An asparagine, set on a helix among leucines and aromatic side chains, offered a hydrogen-bonding partner in an otherwise largely hydrophobic patch of the target, a toxin from a Flavobacteriaceae bacterium. The binder was a 119-residue nanobody. All structures and binding effects described here were inferred by computation, not observed in experiments.

Target sequence: MKLKLSQKTLYDLEAIYSYGEDKFGSKQSYEYLKSINEHFKIILENPNIGRNRNEIKIGLHSFPHRSHIIFYRVFKENNRIVSVLHGSRDYVNFLKK

Starting nanobody sequence: QVQLQESGGGLVQAGGSLRLSCAASGITYFFNEMAWYRQTPGKQRERIAIIDFIGQIEYVDSVKGRFTISRDDAKNTMYLQMNSLIPEDTAVYYCNLTQIRGGRETDFWGRGTQVTVSS

Folding the sequences together gives this model.
């Protein structure tokens, strides 16, 4: 079983890192990204841990992490992180587009 | 900026073990992968083990079951435990770090460490 990250997810993580670096400094931003990464490992080991989000998009799952929400899909041979969005955003409408 | 330094190479008898270390410094970007490569004279450098930034590991078949890659994030150090060595494992072993930023890959390399397996 492998975990794949979409290009959207890589962009999201880069933006989260840059924002955190600007606001809290490099060390705190790095540690926040490490904590997100640990949750990616949890999802790899237990893909059903997240909430089913079929109301947004069929096959979508979500797993909250502090101020962000990790969105992913479960496939037969692998899992794919689709995006990592701030919980304050209107992510339902964003993800339906 | 990023600097990688391998250690732990040397001469070992067939069937023996070695543990390679790669100390990394100057890492300023989170999204990186680390890998071990090896090269014999006259051949292209071959990637033999990789660990991505989420911790997923892959090996080439020739080392699977004998070599174990690991990473200590607190020390910024990657390791390669090499067991059941055979003369065909003789090579210069290189540490590699690849940064993935904005869809671009940037590679950094160590100077390499010689591993020689005697029969």
């Amino acid at each position: 079983m492998k975990l794949k990250l979409s290009q959207k997810t890589l962009y999201d993580l880069e933006a989260i890192y840059s924002y955190g670096e600007d606001k809290f400094g490099s060390k705190q931003s790095y540690e926040y990204l490490k904590s997100i990464n640990e949750h990616f490992k949890i999802i790899l080991e237990n893909p059903n841990i997240g909430r089913n989000r079929n109301e947004i998009k069929i096959g979508l799952h979500s797993f909250p992490h502090r101020s962000h929400i990790i969105f992913y899909r479960v496939f037969k041979e692998n899992n794919r992180i689709v995006s990592v969005l701030h919980g304050s955003r209107d992510y339902v409408n964003f993800l339906k587009k | 900026q990023v600097q990688l330094q391998e250690s732990g190479g040397g001469l070992v008898q067939a069937g023996g073990s070695l543990r390679l270390s790669c100390a990394a410094s100057g890492i300023t970007y989170f999204f990186n992968e680390m890998a071990w490569y090896r090269q014999t004279p006259g051949k292209q450098r071959e990637r033999i083990a990789i660990i991505d930034f989420i911790g997923q590991i892959e090996y080439v078949d020739s080392v699977k079951g004998r070599f174990t890659i690991s990473r200590d994030d607190a020390k910024n150090t990657m390791y390669l435990q090499m067991n059941s060595l055979i003369p065909e494992d003789t090579a210069v072993y290189y540490c590699n770090l690849t940064q993935i930023r904005g869809g671009r890959e940037t590679d950094f390399w160590g100077r390499g460490t010689q591993v020689t397996v005697s029969s």

Numbering is sequential along each chain and follows no antibody scheme. The asparagine was target Asn37, approached by the binder's CDR1 and CDR2, while CDR3 lay near target Glu14. Each variant carried substitutions in the binder and was compared with the reference, the best design up to that point.

F30Y changed a CDR1 phenylalanine that lay against target Tyr30, Leu33, Lys34 and Asn37. When it was introduced, predicted binding improved greatly, and the variant became the reference. The tyrosine kept that packing and added a hydrogen bond to Asn37, a likely source of the gain. The pose also shifted, bringing binder Tyr29 against target Tyr17 and Leu33.

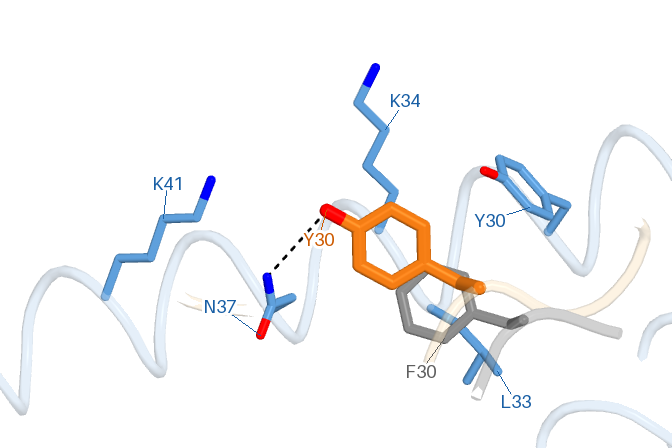
F30Y near target Tyr30, Leu33, Lys34 and Asn37, with the old side chain gray, the new one orange and target residues blue. Here and below, any dashes link polar atoms that lie close in one sampled model; the text follows the consensus of the predictions, so the two can differ.

Y30W/G103A replaced that tyrosine and a CDR3 glycine that grazed target Gln7 and Tyr11. With both present, the modelled hold on the target stayed about the same, and the reference was kept. Tryptophan preserved the packing without the hydrogen bond, while alanine rested on target Tyr11. A small loss and a small gain may have cancelled.

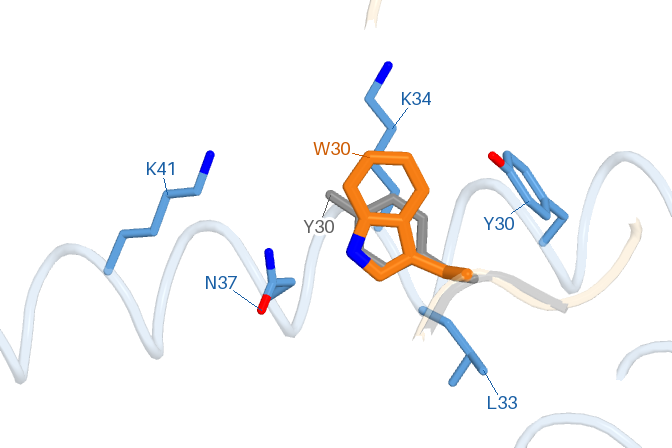
Y30W beside target Tyr30, Leu33, Lys34 and Asn37.

Y30S/I54Q altered binder Tyr30 along with a CDR2 isoleucine that contacted target Leu3, Lys41 and Leu44. Binding was expected to decrease sharply relative to the reference. No reliable pose emerged, so the cause was uncertain, although both substitutions traded hydrophobic surface for polar groups.

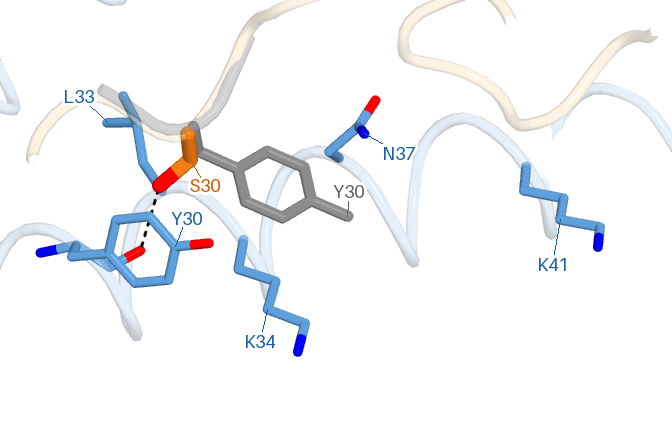
Y30S with target Leu33, Lys34 and Asn37.

Y30T/F53H/Q56W changed binder Tyr30 and two CDR2 residues. Phe53 had touched target Leu5 and bonded through its backbone to Asn37; Gln56 had lain against target Lys2, Leu3 and Leu44, hydrogen-bonding to the Leu3 backbone. Their introduction greatly weakened predicted binding. The complex could not be modelled with confidence, and no single substitution could be blamed.

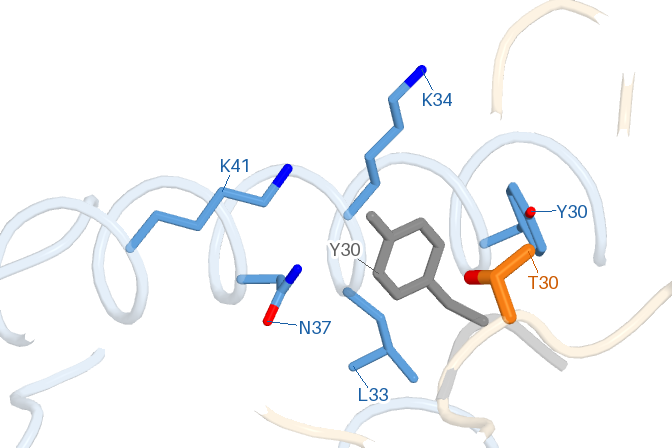
Y30T near target Leu33, Lys34 and Asn37, with the variant laid onto the earlier design's pose.

Y30L/Q56E/G102R again replaced binder Tyr30 and Gln56, together with a CDR3 glycine in light contact with target Leu10, Tyr11 and Glu14. The computed hold loosened markedly. Leucine reached only target Tyr30, and glutamate merely brushed target Lys4. The arginine formed a salt bridge with target Glu21, which apparently could not offset the contacts lost at Asn37 and Leu3.

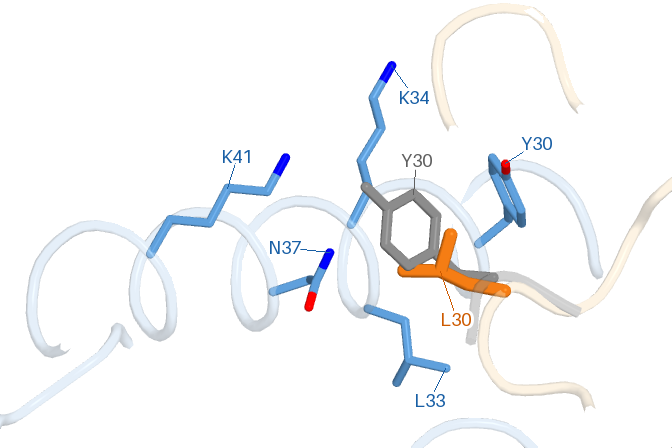
Y30L alongside target Tyr30, Leu33, Lys34 and Asn37.

Y30T/F31Y altered neighbouring CDR1 rings, the second of which sat against target Leu13, Leu33, Asn37 and Phe40. Binding was expected to fall below that of the reference. Binder Tyr31 retained those contacts and hydrogen-bonded to the target Leu33 backbone. Threonine, however, lost target Tyr30 and the bond to Asn37, suggesting that its short side chain was the greater cost.

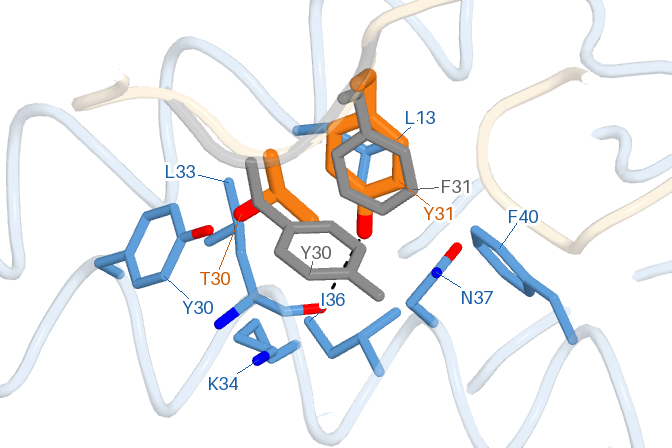
Y30T/F31Y with target Leu13, Tyr30, Leu33, Asn37 and Phe40.

F53Y/G102D/G103R changed the CDR2 ring beside target Leu5 and both CDR3 glycines near target Tyr11. When these were introduced, predicted binding became much weaker. The pose shifted, and binder Tyr53 met target Leu10 without the backbone bond to Asn37. The arginine lay on target Tyr11, and the aspartate, despite a backbone bond to target Glu14, placed a probably repulsive negative charge beside it.

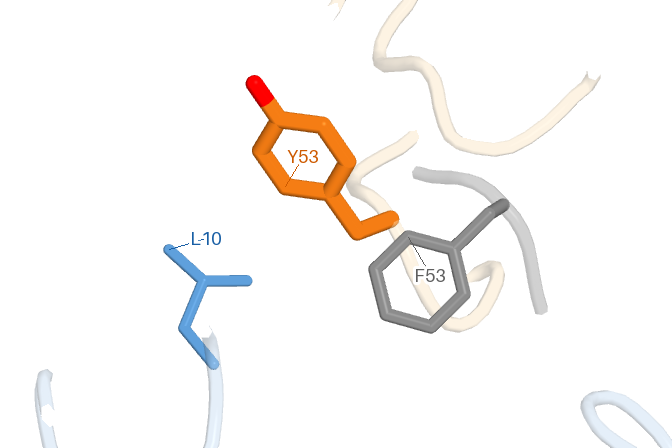
F53Y and target Leu10, with the old binder laid onto the new pose.

Y30E/F31W/F53I replaced the three binder rings that contacted target Asn37. With these substitutions, the modelled grip loosened considerably. Glutamate and tryptophan reproduced their predecessors' contacts, including the hydrogen bond from position 30, but isoleucine made only glancing contact and lost the backbone bond to Asn37. Binder Thr28 also lost its backbone bond to target Tyr17. A bond from position 30 was evidently not sufficient by itself.

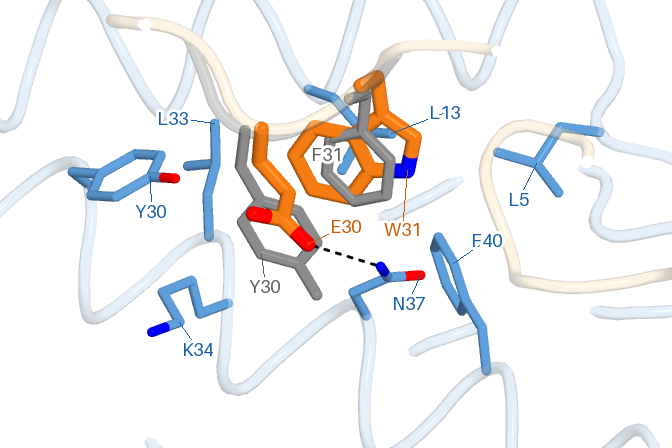
Y30E/F31W amid target Leu13, Tyr30, Leu33, Asn37 and Phe40.

Q56T shortened the CDR2 glutamine that bonded to the backbone of target Leu3. Binding was expected to drop steeply. Threonine made no stable contact, and the bond between binder Tyr30 and target Asn37 disappeared as well. Glutamine's length and amide probably suited it to reaching the backbone of this strand.

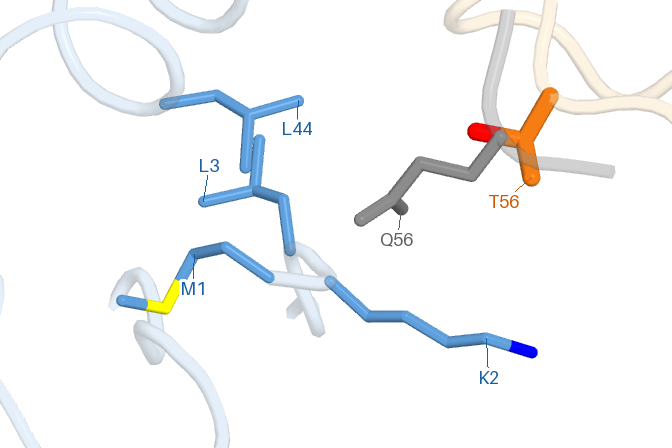
Q56T near target Met1, Lys2, Leu3 and Leu44.

I27D/F31L/F53K changed a CDR1 isoleucine that skimmed target Tyr30, plus the binder rings facing target Leu13 and Leu5. Their introduction substantially weakened predicted binding. In a shifted pose, aspartate had no lasting contact and leucine only grazed target Leu10, whereas lysine kept the contacts of binder Phe53. Poorer filling of the hydrophobic patch from position 31 was a plausible contributor.

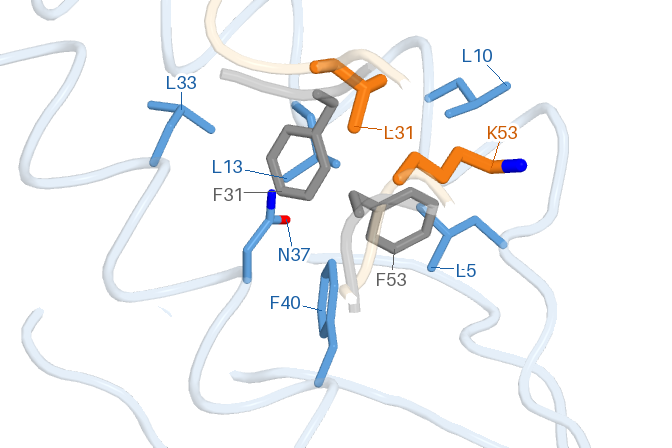
F31L/F53K with target Leu5, Leu10, Leu13, Asn37 and Phe40.

G102E added an acidic side chain to CDR3 where glycine had lightly touched target Leu10, Tyr11 and Glu14. With it present, the computed hold was far looser. The new residue's backbone bonded to Glu14, but binder Tyr29 lost its own bond there and its packing on target Leu33. Added bulk or charge near Glu14 may have unsettled CDR1.

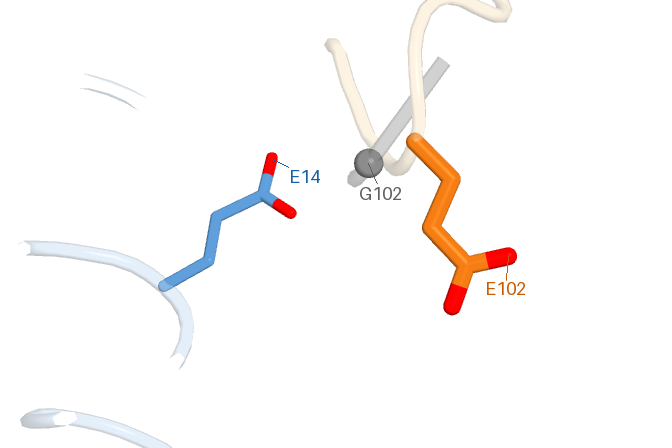
G102E and target Glu14, with the old binder laid onto the new pose.

I27A/Y29N/F31V reduced the size of binder Ile27, Phe31 and Tyr29, the last of which had bonded to the target Glu14 backbone and lain against Tyr17 and Leu33. Binding was expected to decrease greatly. The pose moved, alanine made no steady contact, asparagine barely reached the target, and valine touched only target Leu13 and Glu14. The smaller side chains probably covered too little of the helices.

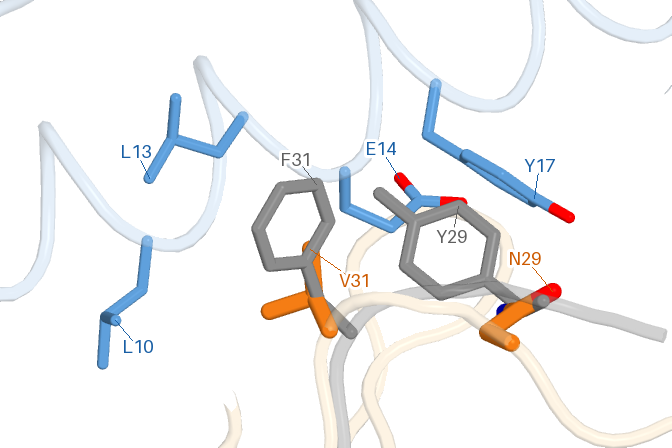
Y29N/F31V near target Leu10, Leu13, Glu14 and Tyr17, with the old binder laid onto the new pose.

Y29D/Y30F/G103L altered the CDR1 tyrosines bonded to target Glu14 and Asn37, and the glycine near target Tyr11. When they were introduced, predicted binding was much weaker. No trustworthy pose was obtained. Reverting position 30 presumably gave up the earlier gain, and aspartate beside target Glu14 may have added repulsion.

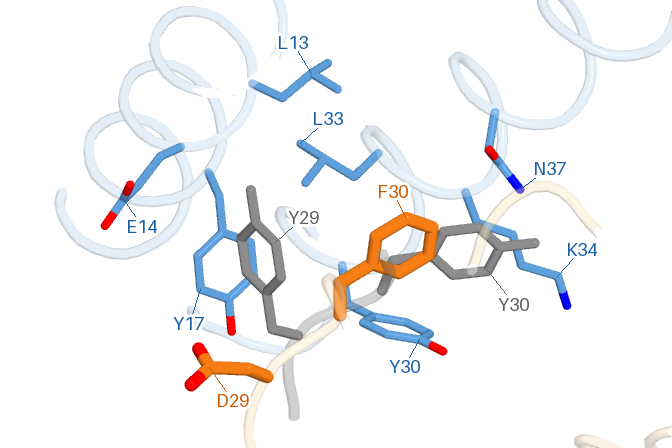
Y29D/Y30F with target Glu14, Tyr17, Leu33 and Asn37.

Y30L/I100Y replaced the tyrosine bonded to target Asn37 and a CDR3 isoleucine resting on target Leu10. The modelled hold slackened greatly. Leucine kept part of the packing but missed Asn37, and the new tyrosine found no stable partner. Binder Arg101 also lost its salt bridge to target Glu14, so the penalty was probably shared between the loops.

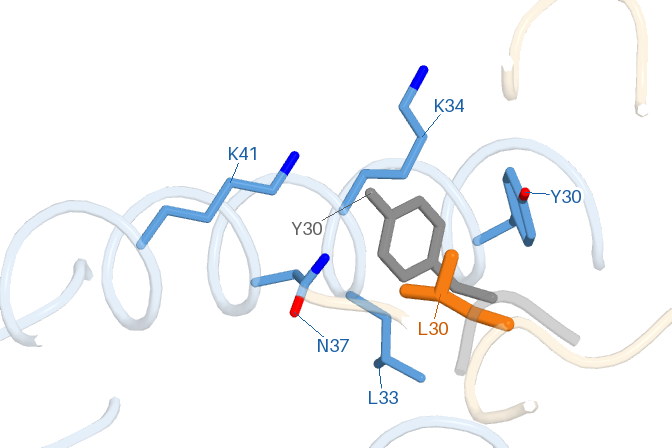
Y30L beside target Tyr30, Leu33, Lys34 and Asn37.

F31Y/F53S changed the binder rings that contacted, respectively, target Leu13, Leu33, Asn37 and Phe40, and target Leu5 and Asn37. Binding was expected to increase, and this variant became the reference. Serine kept the backbone bond to Asn37, binder Tyr31 now lay on target Leu5 alone, and binder Ile54 gained target Phe40. The small serine may have made room for its neighbours, although the contacts did not clearly explain the improvement.

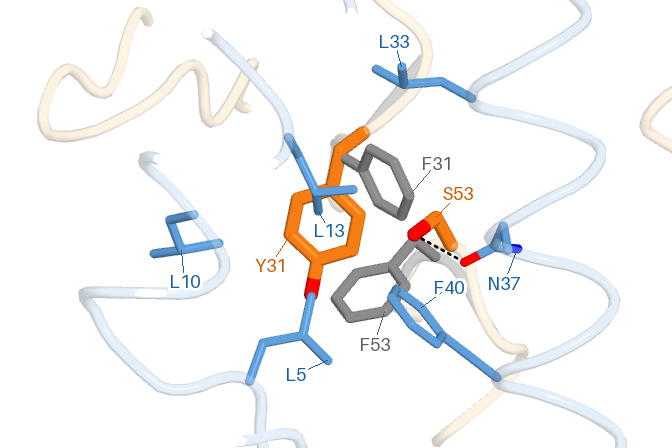
F31Y/F53S among target Leu5, Leu13, Leu33, Asn37 and Phe40.

I27M/Y31F/I54L changed the binder residues that skimmed target Tyr30, rested on target Leu5, and contacted target Leu3, Phe40 and Lys41, respectively. Their introduction improved predicted binding, and all were carried forward. Methionine settled against target Tyr30, phenylalanine spanned target Leu5, Leu13, Leu33, Asn37 and Phe40, and leucine exchanged target Lys41 for Leu44. Fuller hydrophobic packing was the likely reason, though the individual contributions were not separated.

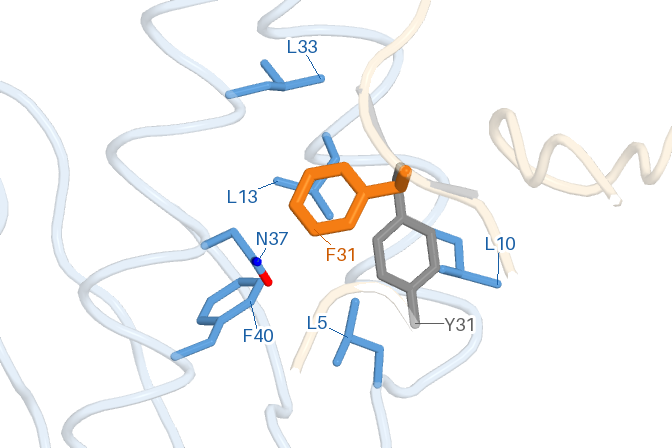
Y31F with target Leu5, Leu13, Leu33, Asn37 and Phe40.

This last variant was the best overall and differed from the start by I27M/F30Y/F53S/I54L. Its interface was modelled with confidence, and its predicted binding was far stronger than that of the starting nanobody.

Final nanobody sequence: QVQLQESGGGLVQAGGSLRLSCAASGMTYYFNEMAWYRQTPGKQRERIAIIDSLGQIEYVDSVKGRFTISRDDAKNTMYLQMNSLIPEDTAVYYCNLTQIRGGRETDFWGRGTQVTVSS

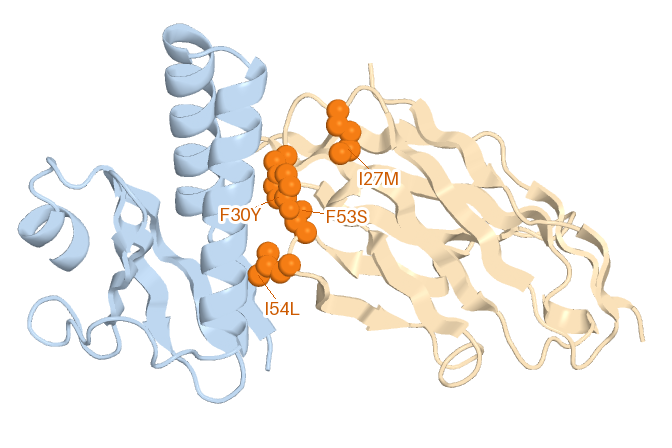
The final complex, with the target pale blue, the binder pale orange and side chains that differ from the start as orange spheres.

The predictions favored an aromatic CDR1: tyrosine at binder position 29 against target Glu14 and Tyr17, tyrosine at 30 to pack along the helix and bond to target Asn37, and phenylalanine at 31 to fill the hydrophobic patch. In CDR2 they favored glutamine at 56 for the target Leu3 backbone and, within combined substitutions, serine at 53, which bonded to Asn37 through its backbone, and leucine at 54. Methionine at 27 had similarly indirect support. Binder Ile100 rested on target Leu10, while binder Glu58 and Arg101, never varied, formed salt bridges with target Lys2 and Glu14.

The clearest things to avoid, each tested alone, were shortening binder Gln56 to threonine and replacing binder Gly102 with glutamate. Non-aromatic residues at binder positions 29 to 31 also consistently accompanied weaker predicted binding, although always alongside other substitutions.